# Side-chain replacements in a minibinder against a Thiolapillus signal peptidase

The target was an S26 family signal peptidase from Thiolapillus sp.

Target sequence: MPWTAFLYSKKPFRDDLHYGDLVVFRSQGLEPIFKDGSLLTKFAAGLPGDKVEIRNDRAYVNGVYWDRLWGLTYLHEPPGSYDRSFVIKDDEILTLSVNAGSYDGRYWGPLKKDRIVGYAKAIF

Starting binder: MDVDDLRVVEVKELDSERLVVFLNNGDEIVVDKSDLEEADLDGRSSLYVEVEVDDYSFFIIFQKQ

This is the structural model for those sequences.
């Protein structure tokens, strides 16, 4: 059976986090979708000071479109129920994924930086 | 080699209970499947283990193809 694997550093958070870096953190308060303590990885899609909008079930960061909220039916939520805007605080990031099935910050909002337990730098 | 440049080259099944992870620095890490825990890799269910390589700690996150 073929396997693949990825390596993520278990380093304390650093101030040099960049857009598109992968961050590792433990799930908290996201049951039943994620059991508390489960290891999650997402992209750092929003950094402190960025304006985040969920508008007509679509996520934008500083006006740049990211993706739709594809999971509303699965979550038993009506269209527009997550529509809002906010500015990311100094101690926060917004975590997003490119996978349509991702349950991420488009639904549950920003992640406190002190919850980051690992990372991998983006390679562009 | 810089630790930030470490990456997995290949994963092989050693037997029914163990995997071997080959790194780009030539190191090989034997992983017992019973030590694997649940993770979510970018929206996909996966498994992980915590390891140390030299003085550095890592998560290794696995997926079957």
């Amino acid at each position: 059976m073929p396997w693949t694997a990825f390596l993520y550093s278990k380093k304390p958070f650093r101030d040099d986090l960049h857009y598109g870096d992968l961050v590792v953190f433990r799930s908290q308060g996201l049951e039943p979708i994620f059991k508390d303590g489960s290891l999650l990885t997402k992209f750092a899609a929003g950094l402190p000071g960025d304006k985040v909008e969920i508008r007509n079930d679509r996520a934008y960061v500083n006006g740049v479109y990211w993706d739709r909220l594809w999971g509303l039916t699965y979550l038993h939520e009506p269209p527009g129920s997550y529509d809002r805007s906010f500015v990311i605080k100094d101690d926060e990031i917004l975590t997003l994924s490119v996978n349509a099935g991702s349950y991420d910050g488009r639904y549950w909002g920003p992640l406190k930086k002190d919850r980051i337990v690992g990372y991998a730098k983006a390679i562009f | 080699m810089d630790v930030d440049d470490l990456r997995v080259v290949e994963v092989k099944e050693l037997d029914s209970e163990r995997l071997v992870v080959f790194l780009n620095n030539g190191d090989e890490i034997v992983v017992d499947k019973s030590d694997l825990e649940e993770a979510d890799l970018d929206g996909r269910s996966s498994l992980y283990v915590e390891v140390e390589v030299d003085d550095y700690s890592f998560f290794i996150i696995f997926q079957k193809q």

All structures and outcomes were computed rather than measured, so every statement about binding is a prediction.

## Step 1: p.Asp42Asn and p.Tyr48Lys

With p.Asp42Asn and p.Tyr48Lys, the binder ranked far worse than the starting design, which remained the baseline. No reliable pose emerged. In the baseline, binder loop residue Asp42 hydrogen-bonded to target Thr41, Ser97 and Asn99, while Tyr48, on strand 5, lay against target Leu39 and hydrogen-bonded to Arg26. A lysine there might have been repelled by that arginine, but the two effects could not be separated.

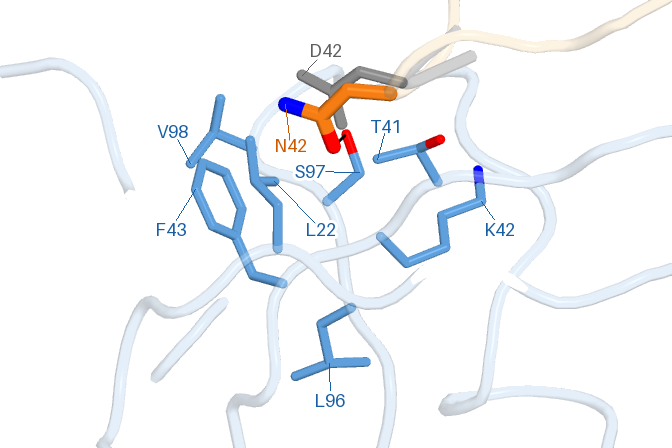
Binder p.Asp42Asn near target Thr41, Lys42, Phe43 and Ser97, with the old side chain gray, the new one orange and target residues blue. Only one of the repeated predictions is pictured each time, with dashes for its possible hydrogen bonds; a bond that most other predictions lack is treated as absent in the text.

## Step 2: p.Asp4Phe and p.Gln63Glu

The pair p.Asp4Phe and p.Gln63Glu came out ahead in the prediction and became the baseline. Binder loop position 4 exchanged a salt bridge with target Lys11 for packing against Ser9, Lys11 and Phe13. On binder strand 6, Glu63 kept the backbone hydrogen bond to target Thr4. Covering nonpolar surface with a ring may have been worth more than the salt bridge, although neither replacement was tested alone.

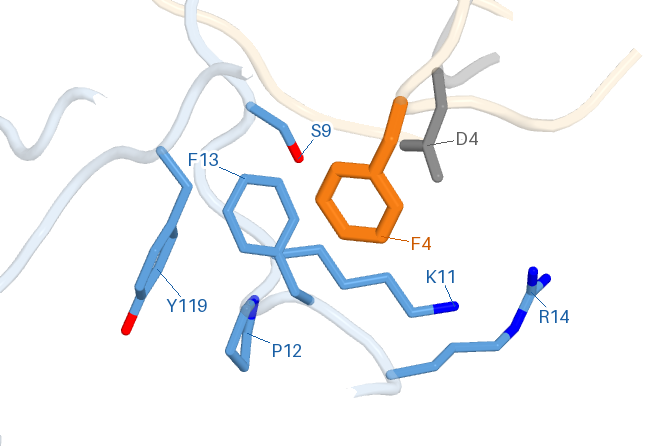
Binder p.Asp4Phe beside target Ser9, Lys11, Pro12 and Phe13.

## Step 3: p.Ala39Leu and p.Glu63Asp

Combining p.Ala39Leu with p.Glu63Asp left the design far behind in the prediction, and both were dropped. On binder strand 4, leucine packed against target Leu39, which alanine had only grazed. Binder Asp63 kept its backbone pairing with target Thr4 and added a hydrogen bond to that residue. However, binder Gln65 lost its backbone bond and packing with target Pro2, suggesting that a loosened end of the strand pairing outweighed the local gains.

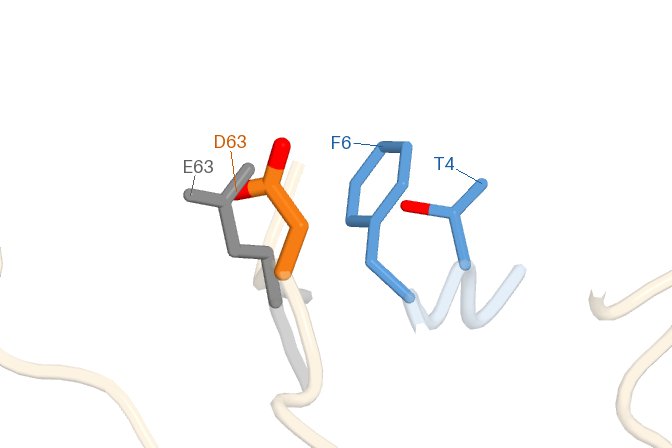
Binder p.Glu63Asp beside target Thr4 and Phe6.

## Step 4: p.Leu6Lys and p.Glu50Asp

The variant carrying p.Leu6Lys and p.Glu50Asp ranked far worse and was discarded. Binder loop position 6 made only marginal contact with target Leu7 in either form. On binder strand 5, Glu50 had formed salt bridges with target Lys10 and Arg26, but the shorter aspartate reached only Lys10. Binder Phe58 and Phe59 also lost their packing on target Tyr8. A new salt bridge from binder Glu52 to target Lys10 apparently did not compensate.

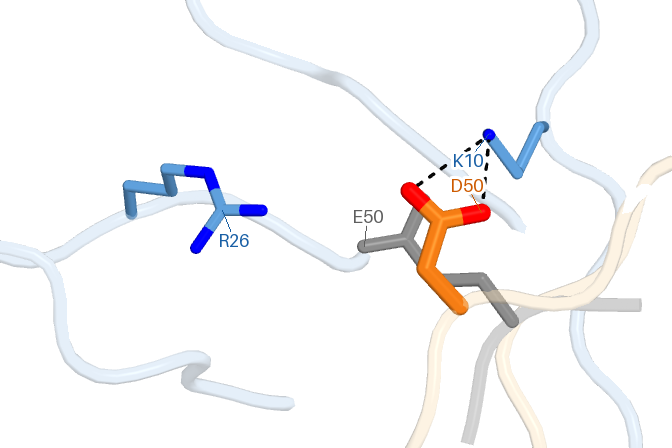
Binder p.Glu50Asp with target Lys10 and Arg26.

## Step 5: p.Phe58Glu and p.Lys64Tyr

Introducing p.Phe58Glu and p.Lys64Tyr gave a far worse ranking, so the baseline stood. The complex could not be modelled with confidence. Both positions lay on binder strand 6, where Phe58 had covered target Leu7, Tyr8 and Ser9, and Lys64 had rested against Trp3. Placing a carboxylate on that largely nonpolar stretch was a plausible cause, though the tyrosine may have contributed.

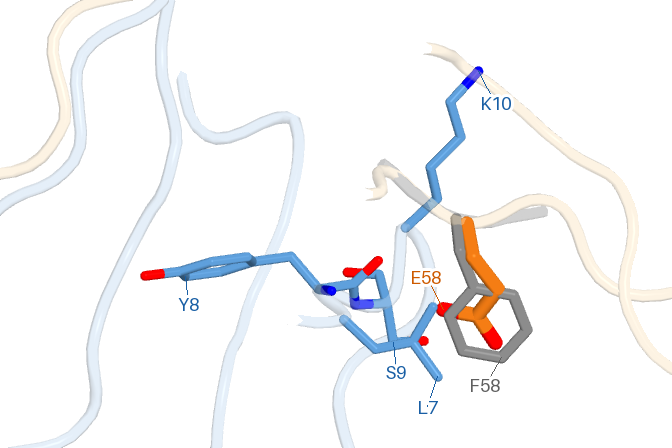
Binder p.Phe58Glu by target Leu7, Tyr8, Ser9 and Lys10.

## Step 6: p.Val8Leu and p.Gln65Asp

The replacements p.Val8Leu and p.Gln65Asp came out far behind in the prediction and were not kept. Binder loop residue Val8 had packed on target Ala5 and Phe6, whereas leucine touched only Ala5. At the binder's C terminus, aspartate made no lasting contact, giving up the packing and hydrogen bonds of Gln65 with target Pro2 and Thr4. Binder Lys64 also left target Trp3. As in step 3, a detached terminus accompanied a large decline.

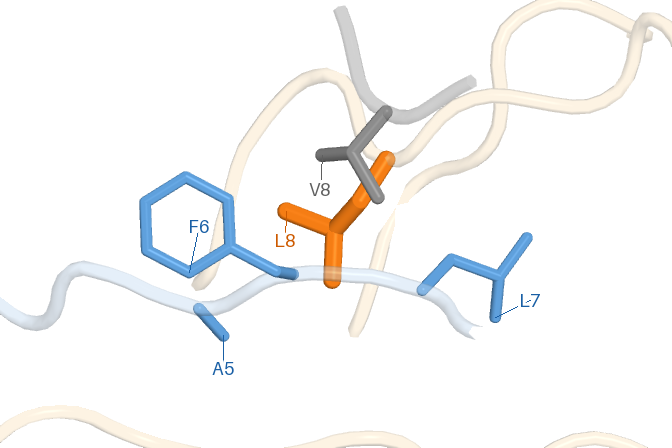
Binder p.Val8Leu next to target Ala5, Phe6 and Leu7.

## Step 7: p.Phe4Lys and p.Tyr48Pro

A binder with p.Phe4Lys and p.Tyr48Pro ranked far worse than the baseline and was set aside. Its position on the target was uncertain. Lysine removed the ring that had packed on target Ser9, Lys11 and Phe13 and introduced a positive charge where Lys11 could repel it. Proline removed the ring that had lain on target Leu39 and, lacking a backbone amide hydrogen, may have distorted binder strand 5.

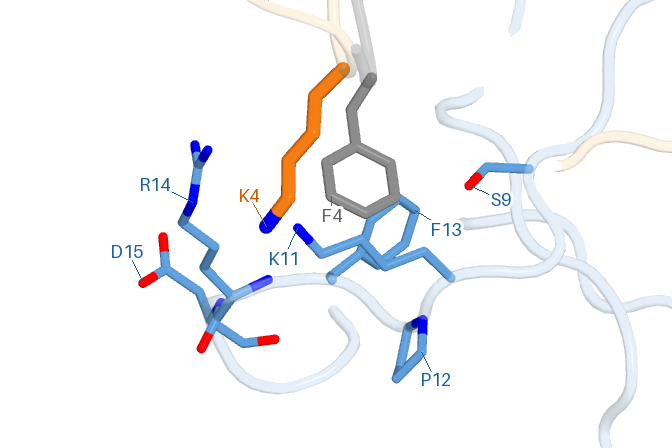
Binder p.Phe4Lys, laid onto the earlier design's pose, near target Ser9, Lys11 and Phe13.

## Step 8: p.Asp2Trp and p.Asp40Glu

Together, p.Asp2Trp and p.Asp40Glu ranked worse, leaving the baseline unchanged. Binder loop position 2 had no consistent target contact before or after. On binder strand 4, Glu40 kept the packing on target Phe34 and added Leu40 packing and backbone bonds to Leu39 and Thr41, all of which aspartate had made in the starting design. Binder Asp42 lost its hydrogen bond to target Asn99, but overall the contacts did not explain the decline.

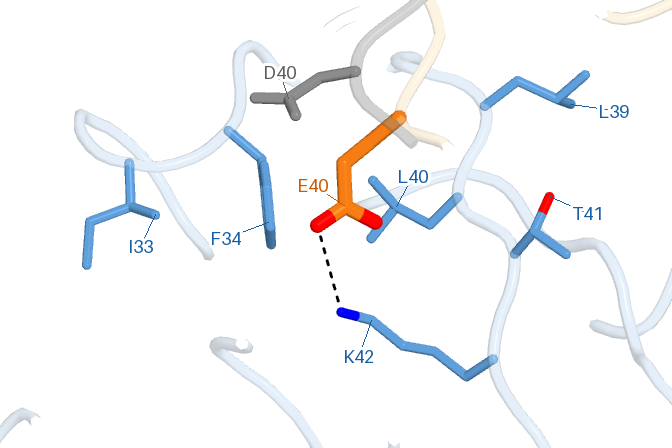
Binder p.Asp40Glu among target Phe34, Leu39, Leu40 and Thr41.

## Step 9: p.Ser57Asp and p.Gln65His

With p.Ser57Asp and p.Gln65His, the design ranked better, and both were carried forward. On binder strand 6, Asp57 retained serine's backbone bond and packing with target Lys10. Its negative charge may have suited that lysine, although no salt bridge appeared. Binder His65 preserved the backbone bond to target Pro2 and the hydrogen bond and packing with Thr4, but no longer packed on Pro2. Binder Glu13 regained its packing on target Trp3. These modest changes left the source of the gain unclear.

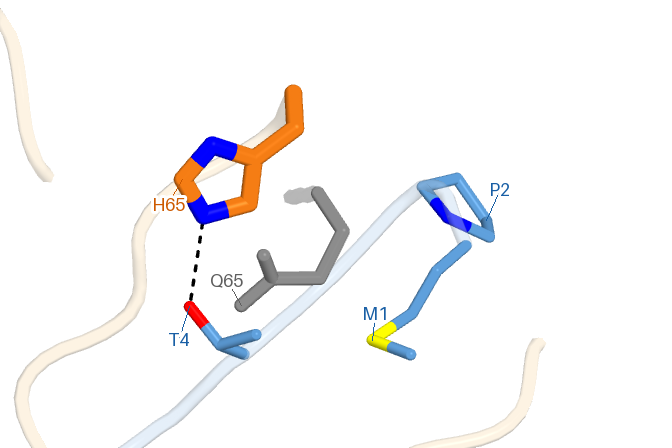
Binder p.Gln65His beside target Met1, Pro2 and Thr4.

## Step 10: p.Asp42Pro and p.Asp57Asn

The prediction put p.Asp42Pro with p.Asp57Asn far behind the baseline, and neither was retained. Binder Asn57 kept the same contacts with target Lys10, without the charge. Pro42 lost the hydrogen bond and packing with target Ser97 and lay against Phe34 instead. Its binder neighbors Asp40 and Leu41 lost their packing on target Phe34 and Thr41, respectively, suggesting that the rigid proline had displaced this segment.

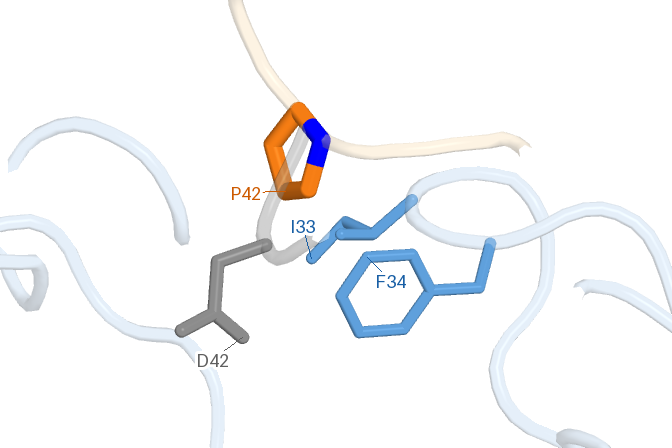
Binder p.Asp42Pro near target Ile33 and Phe34, with the old binder laid onto the new pose.

## Step 11: p.Leu6Ile and p.Phe59Leu

The combination of p.Leu6Ile and p.Phe59Leu ranked worse and was not adopted. Binder Ile6 made firmer contact with target Leu7. On binder strand 6, Leu59 kept the backbone bond to target Tyr8 but lost all of phenylalanine's packing on Tyr8, Lys10, Leu39, Val117 and Gly118. Leucine was probably too small to fill this site. Binder Asp42 also lost its hydrogen bond to target Ser97.

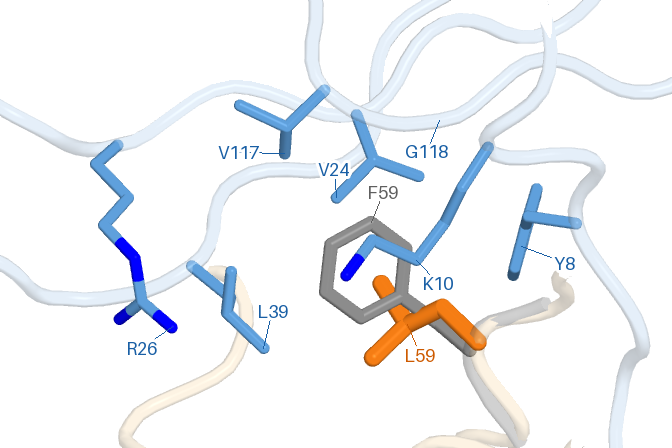
Binder p.Phe59Leu amid target Tyr8, Lys10, Leu39, Val117 and Gly118.

## Step 12: p.Leu41His and p.Leu47Phe

The design bearing p.Leu41His and p.Leu47Phe came out ahead in the prediction and became the baseline. On binder strand 4, Leu41 had packed only on target Thr41 in the preceding baseline, whereas histidine also packed on Phe6 and Tyr8 and hydrogen-bonded to Tyr8. On binder strand 5, Phe47 touched target Trp3 less than leucine had, while binder Leu36 gained contact with it. A polar ring plausibly suited the aromatic, hydroxyl-bearing site at position 41, but the gain belonged to the pair.

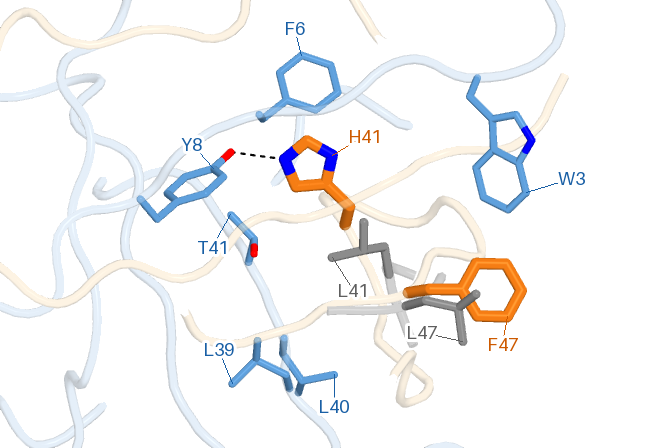
Binder p.Leu41His and p.Leu47Phe with target Trp3, Phe6, Tyr8 and Thr41.

## Step 13: p.Ala39Leu and p.Asp42Ser

Pairing p.Ala39Leu with p.Asp42Ser produced a far worse ranking, and the baseline was kept. Binder position 39 packed on target Leu39 either way. Binder Asp42 had hydrogen-bonded to target Thr41 and Ser97 and packed on Phe43 and Ser97, but serine held none of these contacts. Binder Asp40 also lost its backbone bond to target Thr41 and its salt bridge to Lys42. Serine may have been too short to anchor the loop, although p.Ala39Leu, shared with step 3, was also suspect.

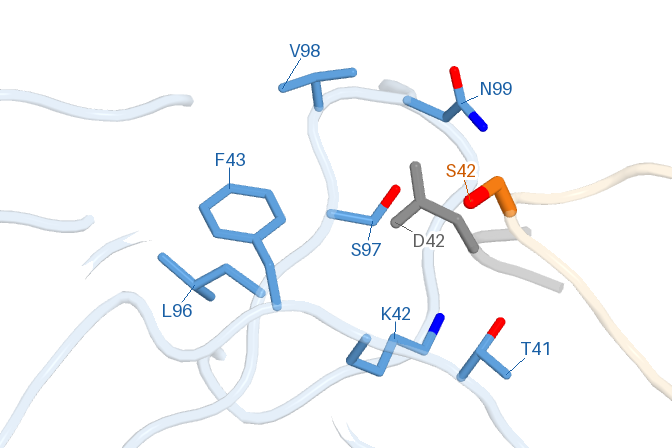
Binder p.Asp42Ser near target Thr41, Lys42, Phe43 and Ser97.

## Step 14: p.Asp27Gln and p.Asp42Gln

The variant with p.Asp27Gln and p.Asp42Gln ranked about level with the baseline, which was retained. Position 27, on binder strand 3, did not engage the target in either form. Binder Gln42 kept the hydrogen bonds to target Thr41 and Ser97 and the packing on Phe43, and also reached Lys42 and Asn99. A negative charge therefore appeared dispensable here when those contacts survived.

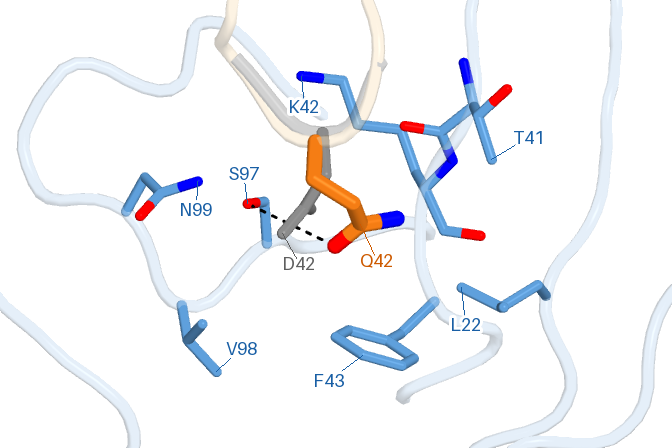
Binder p.Asp42Gln among target Thr41, Lys42, Phe43, Ser97 and Asn99.

## Step 15: p.Asp42Gln and p.Arg44Ile

Combining p.Asp42Gln with p.Arg44Ile left the ranking essentially unchanged, and neither was carried forward. Binder Gln42 hydrogen-bonded through its backbone to target Thr41, Ser97 and Asn99 and packed on Leu22, Thr41 and Phe43. On binder strand 5, both arginine and isoleucine at position 44 only brushed target Asn99. Glutamine again seemed an adequate substitute for aspartate, with no evident advantage.

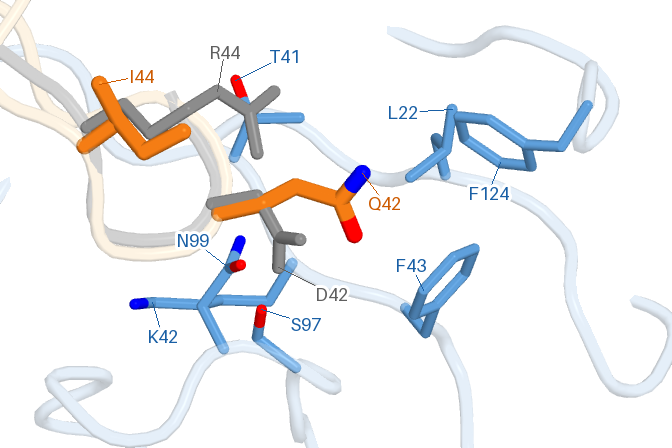
Binder p.Asp42Gln and p.Arg44Ile near target Leu22, Thr41, Phe43, Ser97 and Asn99.

## Step 16: p.Val8Thr and p.Phe59Tyr

The replacements p.Val8Thr and p.Phe59Tyr came out behind in the prediction and were dropped. Binder Thr8 kept valine's packing on target Ala5 and Phe6 and added a hydrogen bond to the Ala5 backbone. Binder Tyr59 retained the backbone bond to target Tyr8 but lost packing on Tyr8, Val24 and Gly118. Together with step 11, this suggested a site closely fitted to phenylalanine, poorly filled by leucine and ill suited to an added hydroxyl.

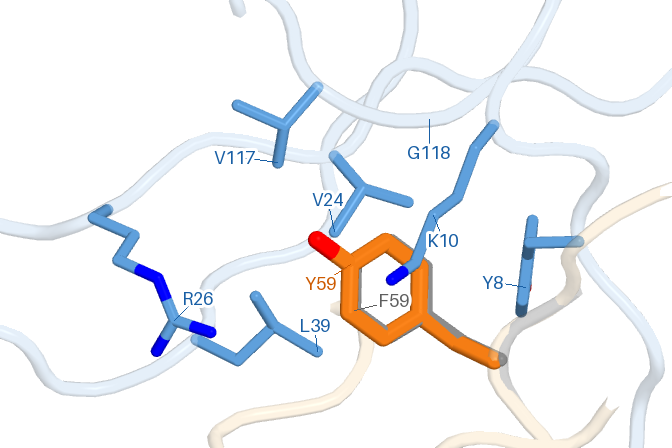
Binder p.Phe59Tyr amid target Tyr8, Lys10, Val24, Leu39, Val117 and Gly118.

## Step 17: p.Tyr48Trp and p.Phe62Ile

With p.Tyr48Trp and p.Phe62Ile, the binder ranked worse, and the baseline stood. Binder Trp48 packed on target Arg26 and Leu39 but lacked tyrosine's hydrogen bond to Arg26. On binder strand 6, the smaller Ile62 kept contact with target Trp3 but lost Ala5. Binder Glu13 and Leu36 also stopped packing on target Trp3, and binder Asp5 lost its salt bridge to target Lys121. Either the missing hydroxyl or the thinner cover over Trp3 could have mattered.

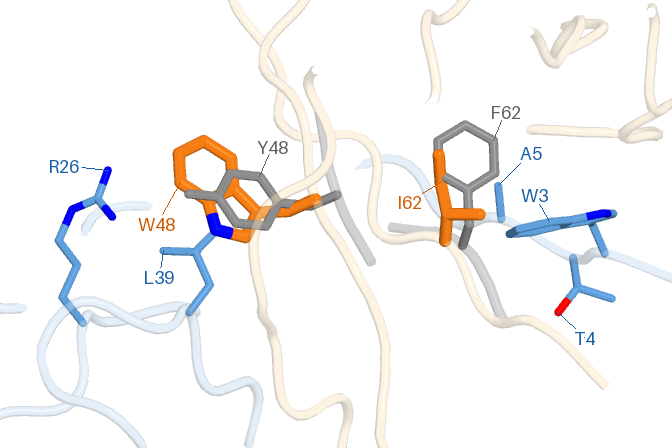
Binder p.Phe62Ile and p.Tyr48Trp with target Trp3, Ala5, Arg26 and Leu39.

## The resulting design

The best design was the baseline from step 12, carrying p.Asp4Phe, p.Leu41His, p.Leu47Phe, p.Ser57Asp, p.Gln63Glu and p.Gln65His. It ranked far better than the starting binder, and its interface was predicted with confidence.

Final binder: MDVFDLRVVEVKELDSERLVVFLNNGDEIVVDKSDLEEADHDGRSSFYVEVEVDDYDFFIIFEKH

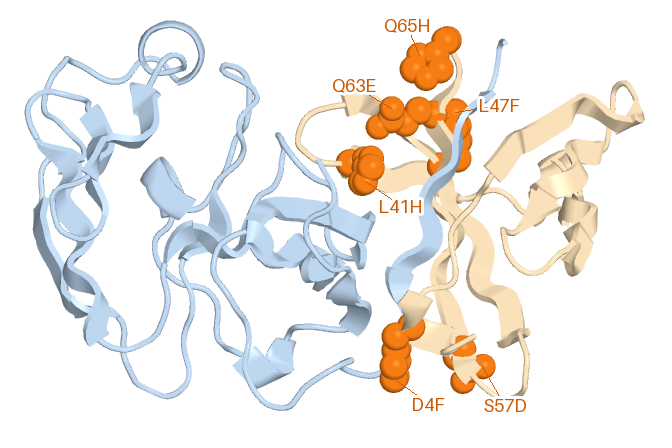
The whole final complex, with the target pale blue, the binder pale orange and side chains that differ from the start as orange spheres.

## What the predictions favored

The predictions favored a binder whose residues 57 to 65 paired through the backbone with the target's N-terminal stretch, from Lys10 back to Pro2. Along it, the favored side chains were phenylalanines: Phe58 over target Leu7 to Ser9, Phe59 among Tyr8, Val24, Leu39 and Val117, and Phe62 against Trp3 and Ala5. Histidine or glutamine at binder position 65 held the end in place. Nearby, binder Phe4 lay by target Phe13, and the compact Val8 sat on target Ala5 and Phe6.

A second anchor spanned binder positions 39 to 42. It favored a small alanine at 39, Asp40 near target Lys42, a hydrogen-bonding histidine at 41 against target Tyr8, and aspartate or glutamine at 42 to hold target Thr41 and Ser97. Target Lys10 and Arg26 were best met by binder Glu50, long enough to reach both, with Asp57 by the lysine and the Tyr48 hydroxyl by the arginine.

Because replacements came in pairs, individual preferences remained inferences. With that limit, the predictions argued against replacing the interface aromatics, shortening Glu50 or Glu63, enlarging Ala39, or placing aspartate at binder position 65. They also disfavored proline at 42 or 48, serine or asparagine at 42, and lysine near the target's basic residues.